# Side-chain changes in a minibinder against a Rhodobacterales DUF4864 protein

A tyrosine on a short loop between helices sits in the middle of the site examined here, on a DUF4864 domain-containing protein from Rhodobacterales. To one side lie helices bearing leucine, phenylalanine and methionine, and to the other a strand bearing an arginine. The binder is a helical miniprotein of 79 residues. All structures and outcomes below are computed predictions, and none has been tested in the laboratory.

Target sequence: MRNLISARAFSLVVALALAGPAAAQQAEIAETIQRQMDAFLAEDEGAAFGFASPGIQGLFGTPENFGRMVRDGYPMVWSPGDVRFGKLAERGGLWVQNVYVSDAAGAPHLLEYTMEQIDGRWCIAGVRILEMPEAAV

Starting binder sequence: SKEEFAEILAEAIKNLIENAKSLSKEEKEELIKELEERIKNAGGNEFEVLRDFLKELKKLLPPEYDALIDELIDAADYQ

In the starting model, binder helix 1 lies against target Leu59, Phe60, Arg68 and Met69. Binder helix 4 runs from target Gly55 past the central Tyr74 and meets the strand at Val127, Arg128 and Ile129. Each step makes one change to the running best, which is at first the starting design.

Step 1. L68Q makes predicted binding much stronger. In helix 4, binder Leu68 rests against target Gly55, Ile56 and Leu59, while glutamine touches only Gly55 and Leu59. Nearby, binder Glu71 exchanges its contact with target Gly126 for one with Met69. A polar side chain may suit this position and let the helix settle differently, although the contacts do not account for so large a gain. L68Q is carried forward in the new running best.

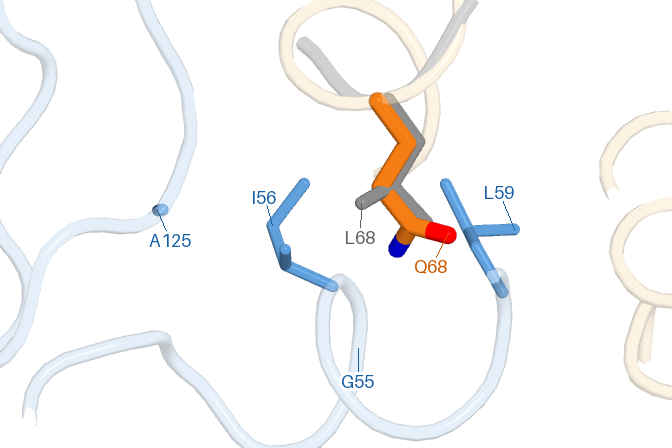
L68Q beside target Gly55, Ile56 and Leu59, with the old side chain in gray, the new one in orange and target residues in blue. Dashes in these pictures mark polar contacts in a single prediction; a bond that most other predictions lack is treated as absent in the text.

Step 2. F5Y, compared with the running best, produces roughly equivalent predicted binding. Binder Phe5, early in helix 1, lies on target Met69, Asp72 and Gly73. Tyrosine keeps Met69 and Asp72, reaches Arg68 and forms a hydrogen bond to the Gly73 backbone. The shared ring probably does the useful work, with the hydroxyl adding little overall. Phe5 stays.

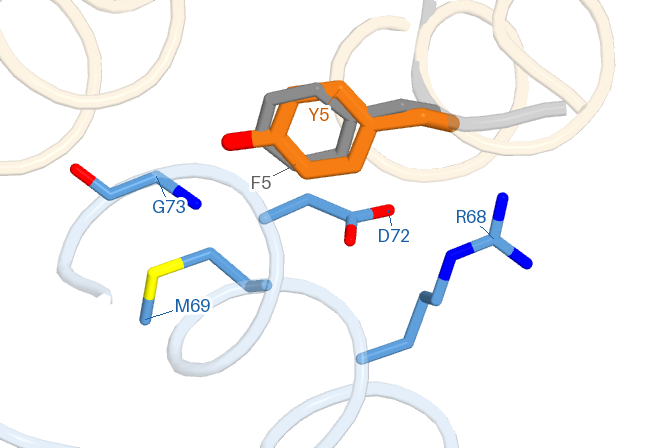
F5Y with target Arg68, Met69, Asp72 and Gly73.

Step 3. With N19Y, predicted affinity falls far below that of the running best. Binder Asn19 in helix 1 only grazes target Gly58, and the tyrosine variant cannot be placed on the target with confidence. A large ring may not fit at this edge, but so slight an original contact offers no firm explanation. The change is dropped.

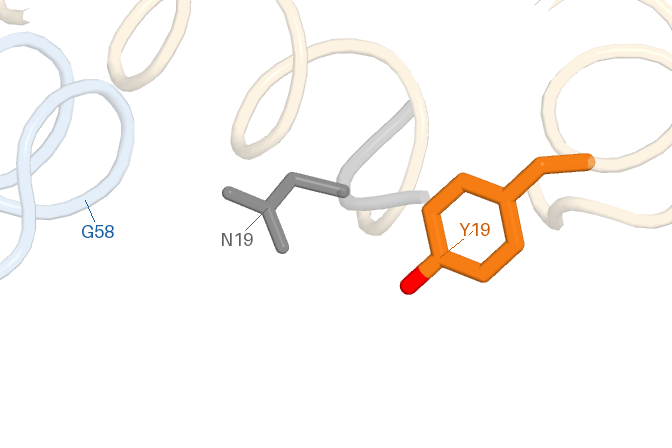
N19Y near target Gly58, with the variant laid onto the earlier design's pose.

Step 4. Variant A12I is predicted to be strongly affinity-lowering. Binder Ala12 points from helix 1 directly at target Leu59 and Phe60, and with isoleucine no reliable binding arrangement emerges. Although these neighbors are hydrophobic, the space between the helices is probably too narrow for a larger, branched side chain. Alanine is kept.

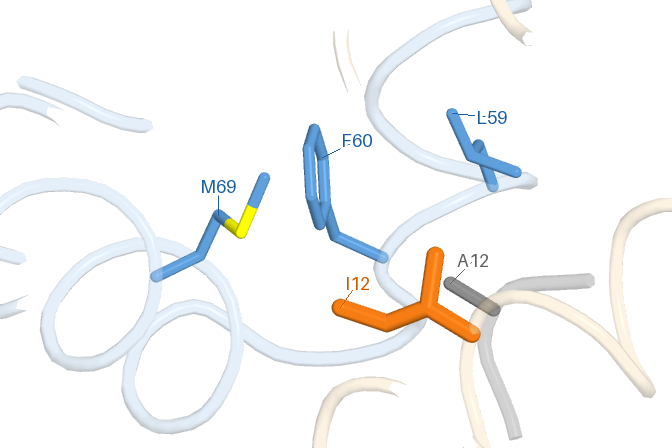
A12I with target Leu59, Phe60 and Met69.

Step 5. Y78L makes modelled binding much weaker. At the end of helix 4, binder Tyr78 covers target Gly73, Pro75 and Met76. Leucine keeps Gly73 and reaches Ile129 but leaves Pro75 and Met76, and binder Glu71 loses target Met69. Aromatic rings stack well on proline and methionine, so the broad face of tyrosine is likely what this patch needs. Tyr78 remains.

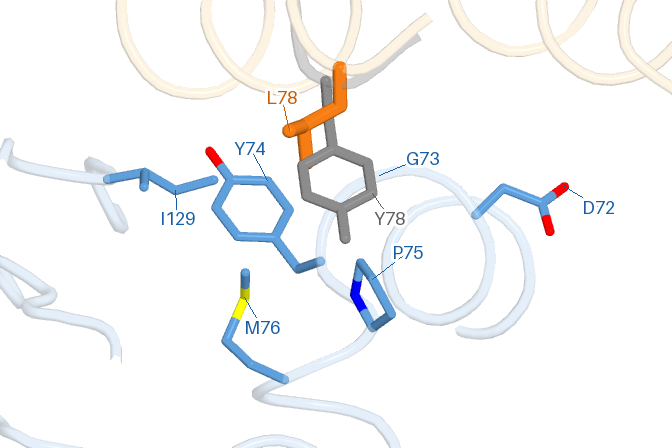
Y78L with target Gly73, Pro75, Met76 and Ile129.

Step 6. N15L produces far looser predicted binding than the running best. Binder Asn15 in helix 1 both touches target Leu59 and forms a hydrogen bond to its backbone. Leucine is similar in size but cannot make that bond, and the variant's position on the target becomes uncertain. The amide may therefore help fix helix 1 in place, and it is retained.

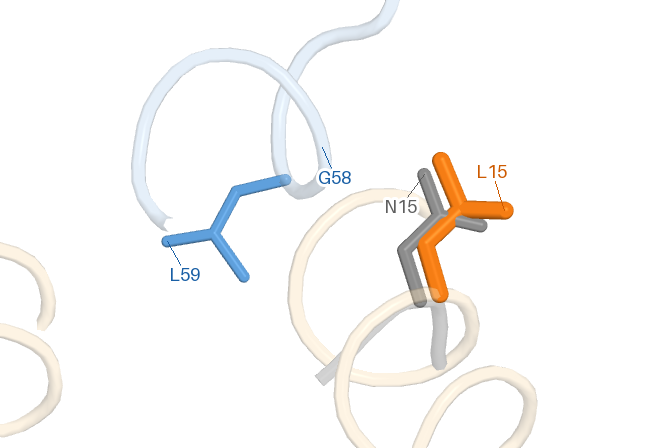
N15L beside target Gly58 and Leu59, with the variant laid onto the earlier design's pose.

Step 7. For F5K, computed affinity is greatly diminished. The ring of binder Phe5 spans target Met69, Asp72 and Gly73, whereas the lysine variant yields no dependable model of the complex. Lysine could in principle pair with Asp72, but it also brings positive charge near target Arg68 and lacks the flat surface common to phenylalanine and tyrosine. Loss of that surface is a plausible cause, and the change is discarded.

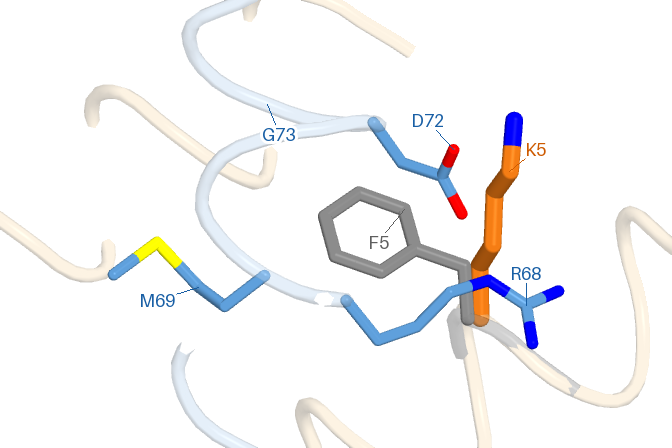
F5K among target Arg68, Met69, Asp72 and Gly73, with the variant laid onto the earlier design's pose.

Step 8. Variant E71D is expected to lower affinity sharply. Binder Glu71, midway along helix 4, lies against target Met69 and Tyr74. Its backbone bonds to Tyr74 and its side chain to the backbone of target Val127. Aspartate preserves both hydrogen bonds but sits against target Gly126 and Val127 instead of Met69 and Tyr74. Since charge and bonding are unchanged, the shorter reach and lost packing probably explain the decline. The running best is unchanged.

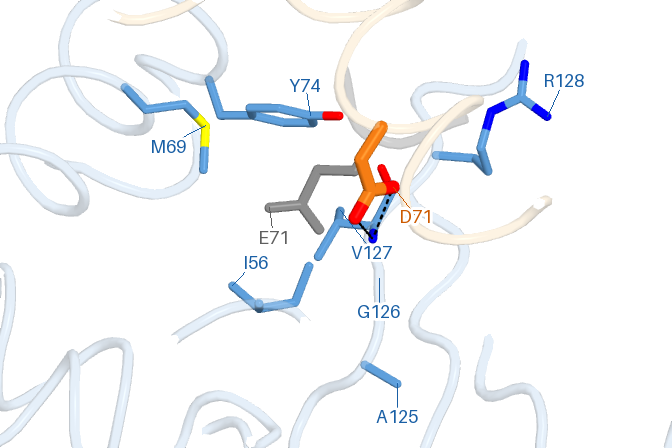
E71D with target Met69, Tyr74, Gly126 and Val127.

Step 9. Q79L makes predicted binding far weaker. Gln79, the binder's last residue, forms a hydrogen bond to the backbone of target Asp72, which leucine merely brushes. The salt bridge from binder Asp70 to target Arg128 also disappears, as does the contact of binder Glu71 with target Met69. These distant losses suggest that the terminal bond helps position all of helix 4. Gln79 stays.

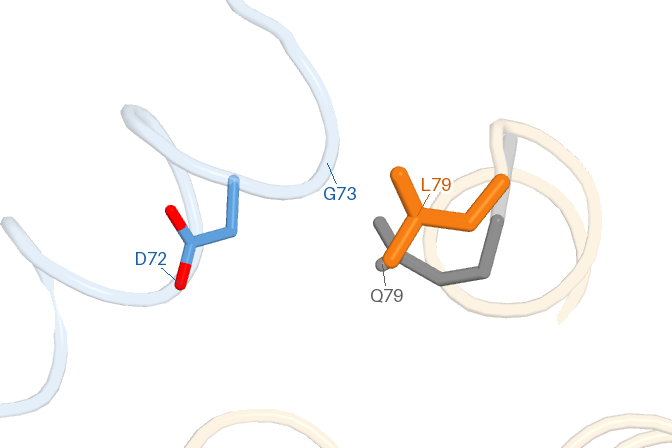
Q79L with target Asp72 and Gly73.

Step 10. D74Q, compared with the running best, gives much looser modelled binding. Binder Asp74 in helix 4 forms a salt bridge with target Arg128 and a hydrogen bond to the Ile129 backbone. Neutral glutamine makes neither and simply rests on target Tyr74 and Ile129, while binder Asp70 also loses its bridge to Arg128. The carboxylate appears to anchor the helix to the strand, and it is kept.

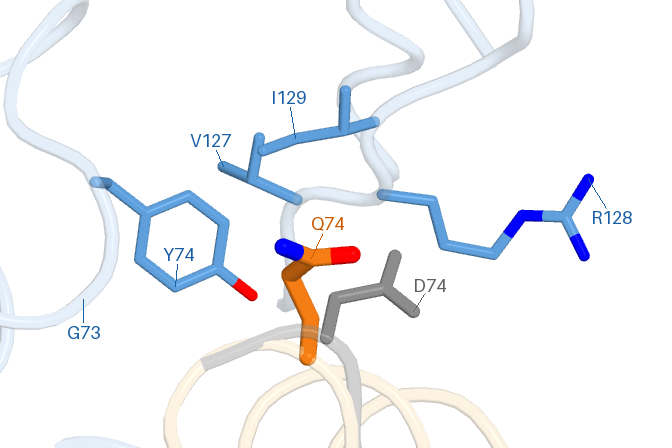
D74Q with target Tyr74, Arg128 and Ile129.

Step 11. With A75V, predicted affinity drops steeply. Binder Ala75 in helix 4 touches target Tyr74, and valine extends the contact to Met69 and Gly73. Elsewhere, however, binder Phe5, Ala67 and Glu71 lose target Gly73, Thr114 and Met69, respectively. The added bulk seems to displace the surrounding interface, and branching close to the backbone is also unfavorable in a helix. The change is not adopted.

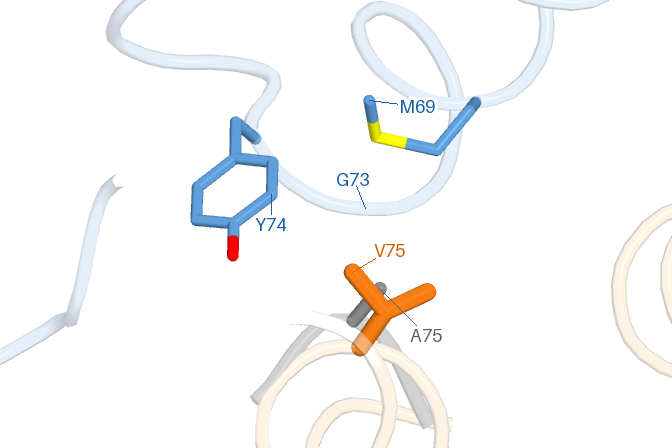
A75V with target Met69, Gly73 and Tyr74.

Step 12. Variant I8Y is predicted to reduce affinity severely. Binder Ile8 in helix 1 fits against target Phe60 and Arg68, but with tyrosine the binder has no well-defined place on the target. A long, rigid ring probably overfills a space that suits a medium aliphatic side chain. Ile8 is retained.

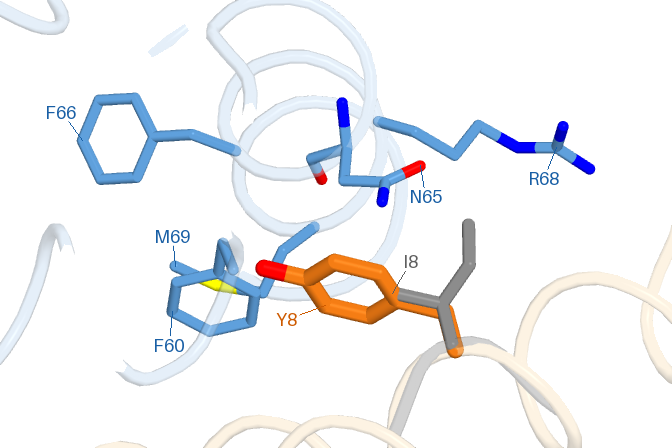
I8Y among target Phe60, Asn65, Arg68 and Met69, with the variant laid onto the earlier design's pose.

Step 13. A75I makes computed binding much weaker. Like alanine, isoleucine touches target Tyr74, and new hydrogen bonds appear from binder Gln68 to the target Gly55 backbone and from binder Glu71 to target Tyr74. Yet binder Asp70 separates from target Arg128, and binder Ala67 from target Thr114. As with valine, a branched side chain appears to shift helix 4 at a cost that the new contacts do not repay. Ala75 stays.

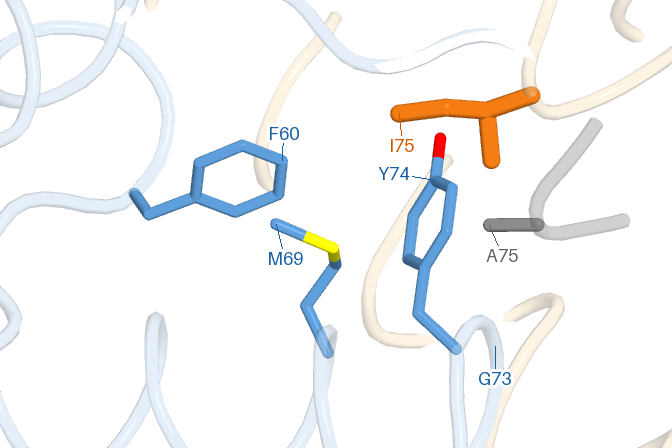
A75I with target Phe60, Met69, Gly73 and Tyr74.

Step 14. F5V produces far looser predicted binding than the running best. Of the target residues under binder Phe5, valine reaches Asp72 but not Met69 or Gly73. Binder Ala12 also loses target Phe60, and binder Glu71 loses target Met69. Together with the tyrosine and lysine variants, this suggests that position 5 needs an aromatic ring and that a small hydrophobic group is insufficient. Phe5 is kept.

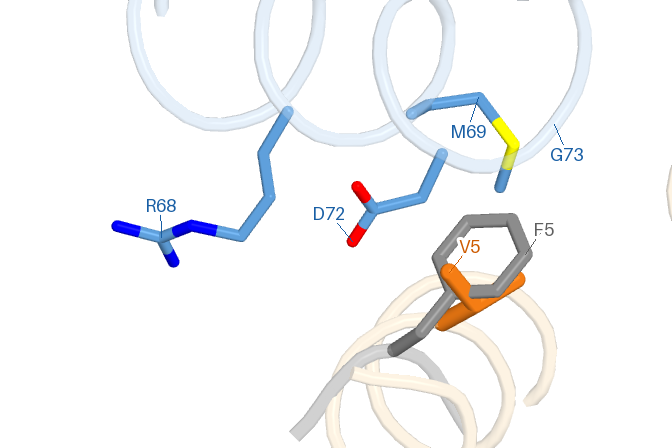
F5V with target Arg68, Met69, Asp72 and Gly73.

Step 15. For E71F, predicted affinity improves over the running best. Phenylalanine gives up the glutamate's hydrogen bond to the target Val127 backbone but keeps the bond from its own backbone to target Tyr74. Its ring nestles among target Ile56, Phe60, Met69, Tyr74 and Val127. Binder Leu9 also gains target Met69, while binder Tyr78 leaves target Gly73. The position evidently faces a hydrophobic pocket, which aspartate and glutamate fill poorly. E71F joins L68Q in the running best.

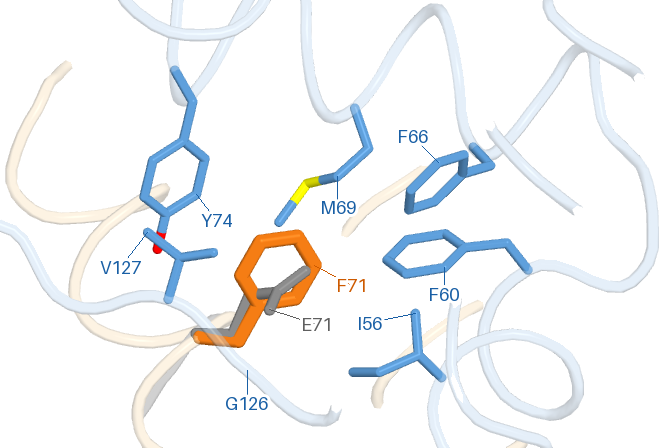
E71F with target Ile56, Phe60, Met69, Tyr74 and Val127.

Step 16. Variant A75G is predicted to leave affinity about the same. Binder Ala75 now touches target Met69 and Tyr74, and glycine trades this packing for a hydrogen bond from its backbone to Tyr74. Binder Ile8 gains target Asn65, and binder Tyr78 regains target Gly73. Set beside the valine and isoleucine variants, the result suggests that smallness matters more here than the methyl group itself. With no clear gain, alanine remains.

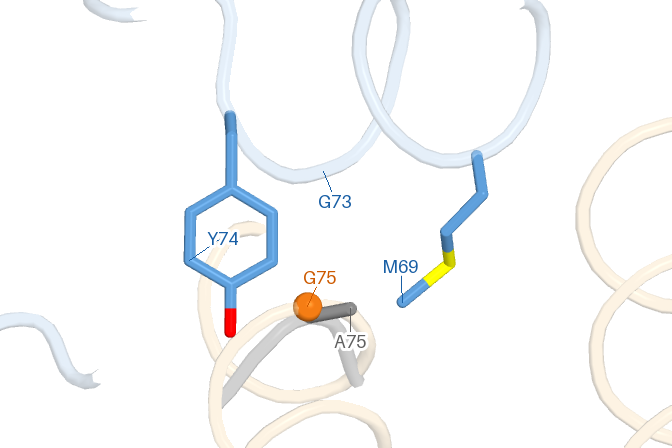
A75G with target Met69, Gly73 and Tyr74.

Step 17. D70E makes little difference to predicted binding. At this helix 4 position, both aspartate and glutamate lie against target Arg128 and form a salt bridge with it. The long, flexible arginine can presumably meet a carboxylate at either distance. Asp70 stays.

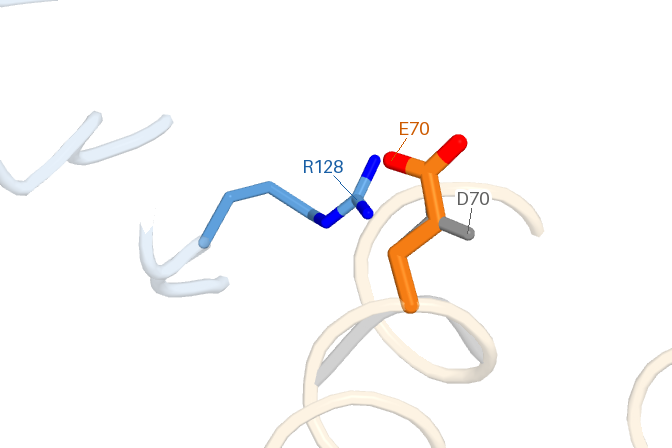
D70E with target Arg128.

Step 18. E11R produces modelled binding comparable to that of the running best. Binder Glu11 in helix 1 makes only glancing contact with target Leu59, and the same is true of arginine. The side chain probably points mostly into solvent, where reversing its charge has little effect. The change is not carried forward.

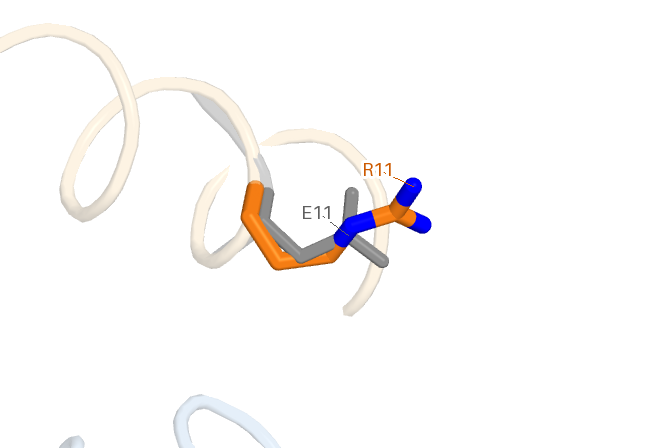
E11R, with no target residue close enough to be drawn.

Step 19. With A12V, predicted affinity is diminished relative to the running best. Valine touches target Leu59 and Phe60 as alanine does, but binder Ile8 and Leu72 both lose contact with Phe60. The larger side chain seems to hold its neighbors off the target. The penalty is milder than for isoleucine, consistent with a size limit, although that variant was made before E71F. Ala12 is retained.

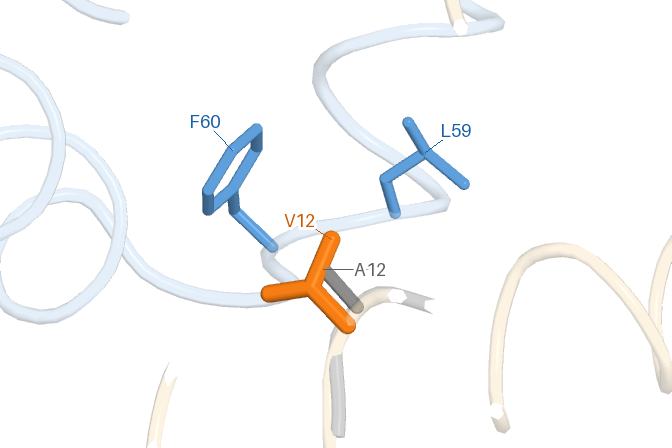
A12V with target Leu59 and Phe60.

The best design overall is L68Q+E71F. It is predicted to bind far more strongly than the starting design, and its interface is modelled with confidence.

Final binder sequence: SKEEFAEILAEAIKNLIENAKSLSKEEKEELIKELEERIKNAGGNEFEVLRDFLKELKKLLPPEYDAQIDFLIDAADYQ

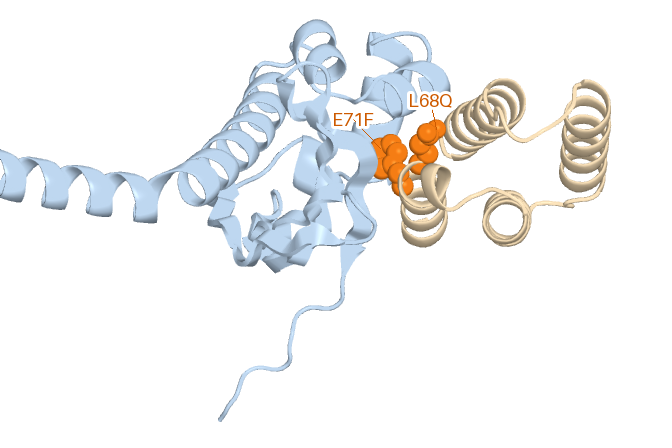
The final complex, with the target in pale blue, the binder in pale orange and the side chains changed by L68Q+E71F as orange spheres.

For this target, the predictions favor a hydrophobic center held in place by polar contacts. Binder position 71 does best with phenylalanine in the pocket formed by target Ile56, Phe60, Met69, Tyr74 and Val127. Aromatic rings are also favored at binder position 5, over target Met69 and Gly73, and at position 78, over target Pro75 and Met76. Beside target Leu59 and Phe60, the favored binder residues are isoleucine at 8 and alanine at 12, while position 75, against target Tyr74, accepts alanine or glycine.

Around this center, the models favor glutamine over leucine at binder position 68, and amides at 15 and 79 that bond to the backbones of target Leu59 and Asp72. Target Arg128 is met by binder Asp74 and by either acidic residue at 70, whereas binder position 11 tolerates either charge. The predictions argue against branched side chains at binder positions 12 and 75, tyrosine at 8 or 19, a short acid at 71, removal of the rings at 5 and 78, and replacement of the polar anchors at 15, 74 and 79 with groups that lose their bonds to the target.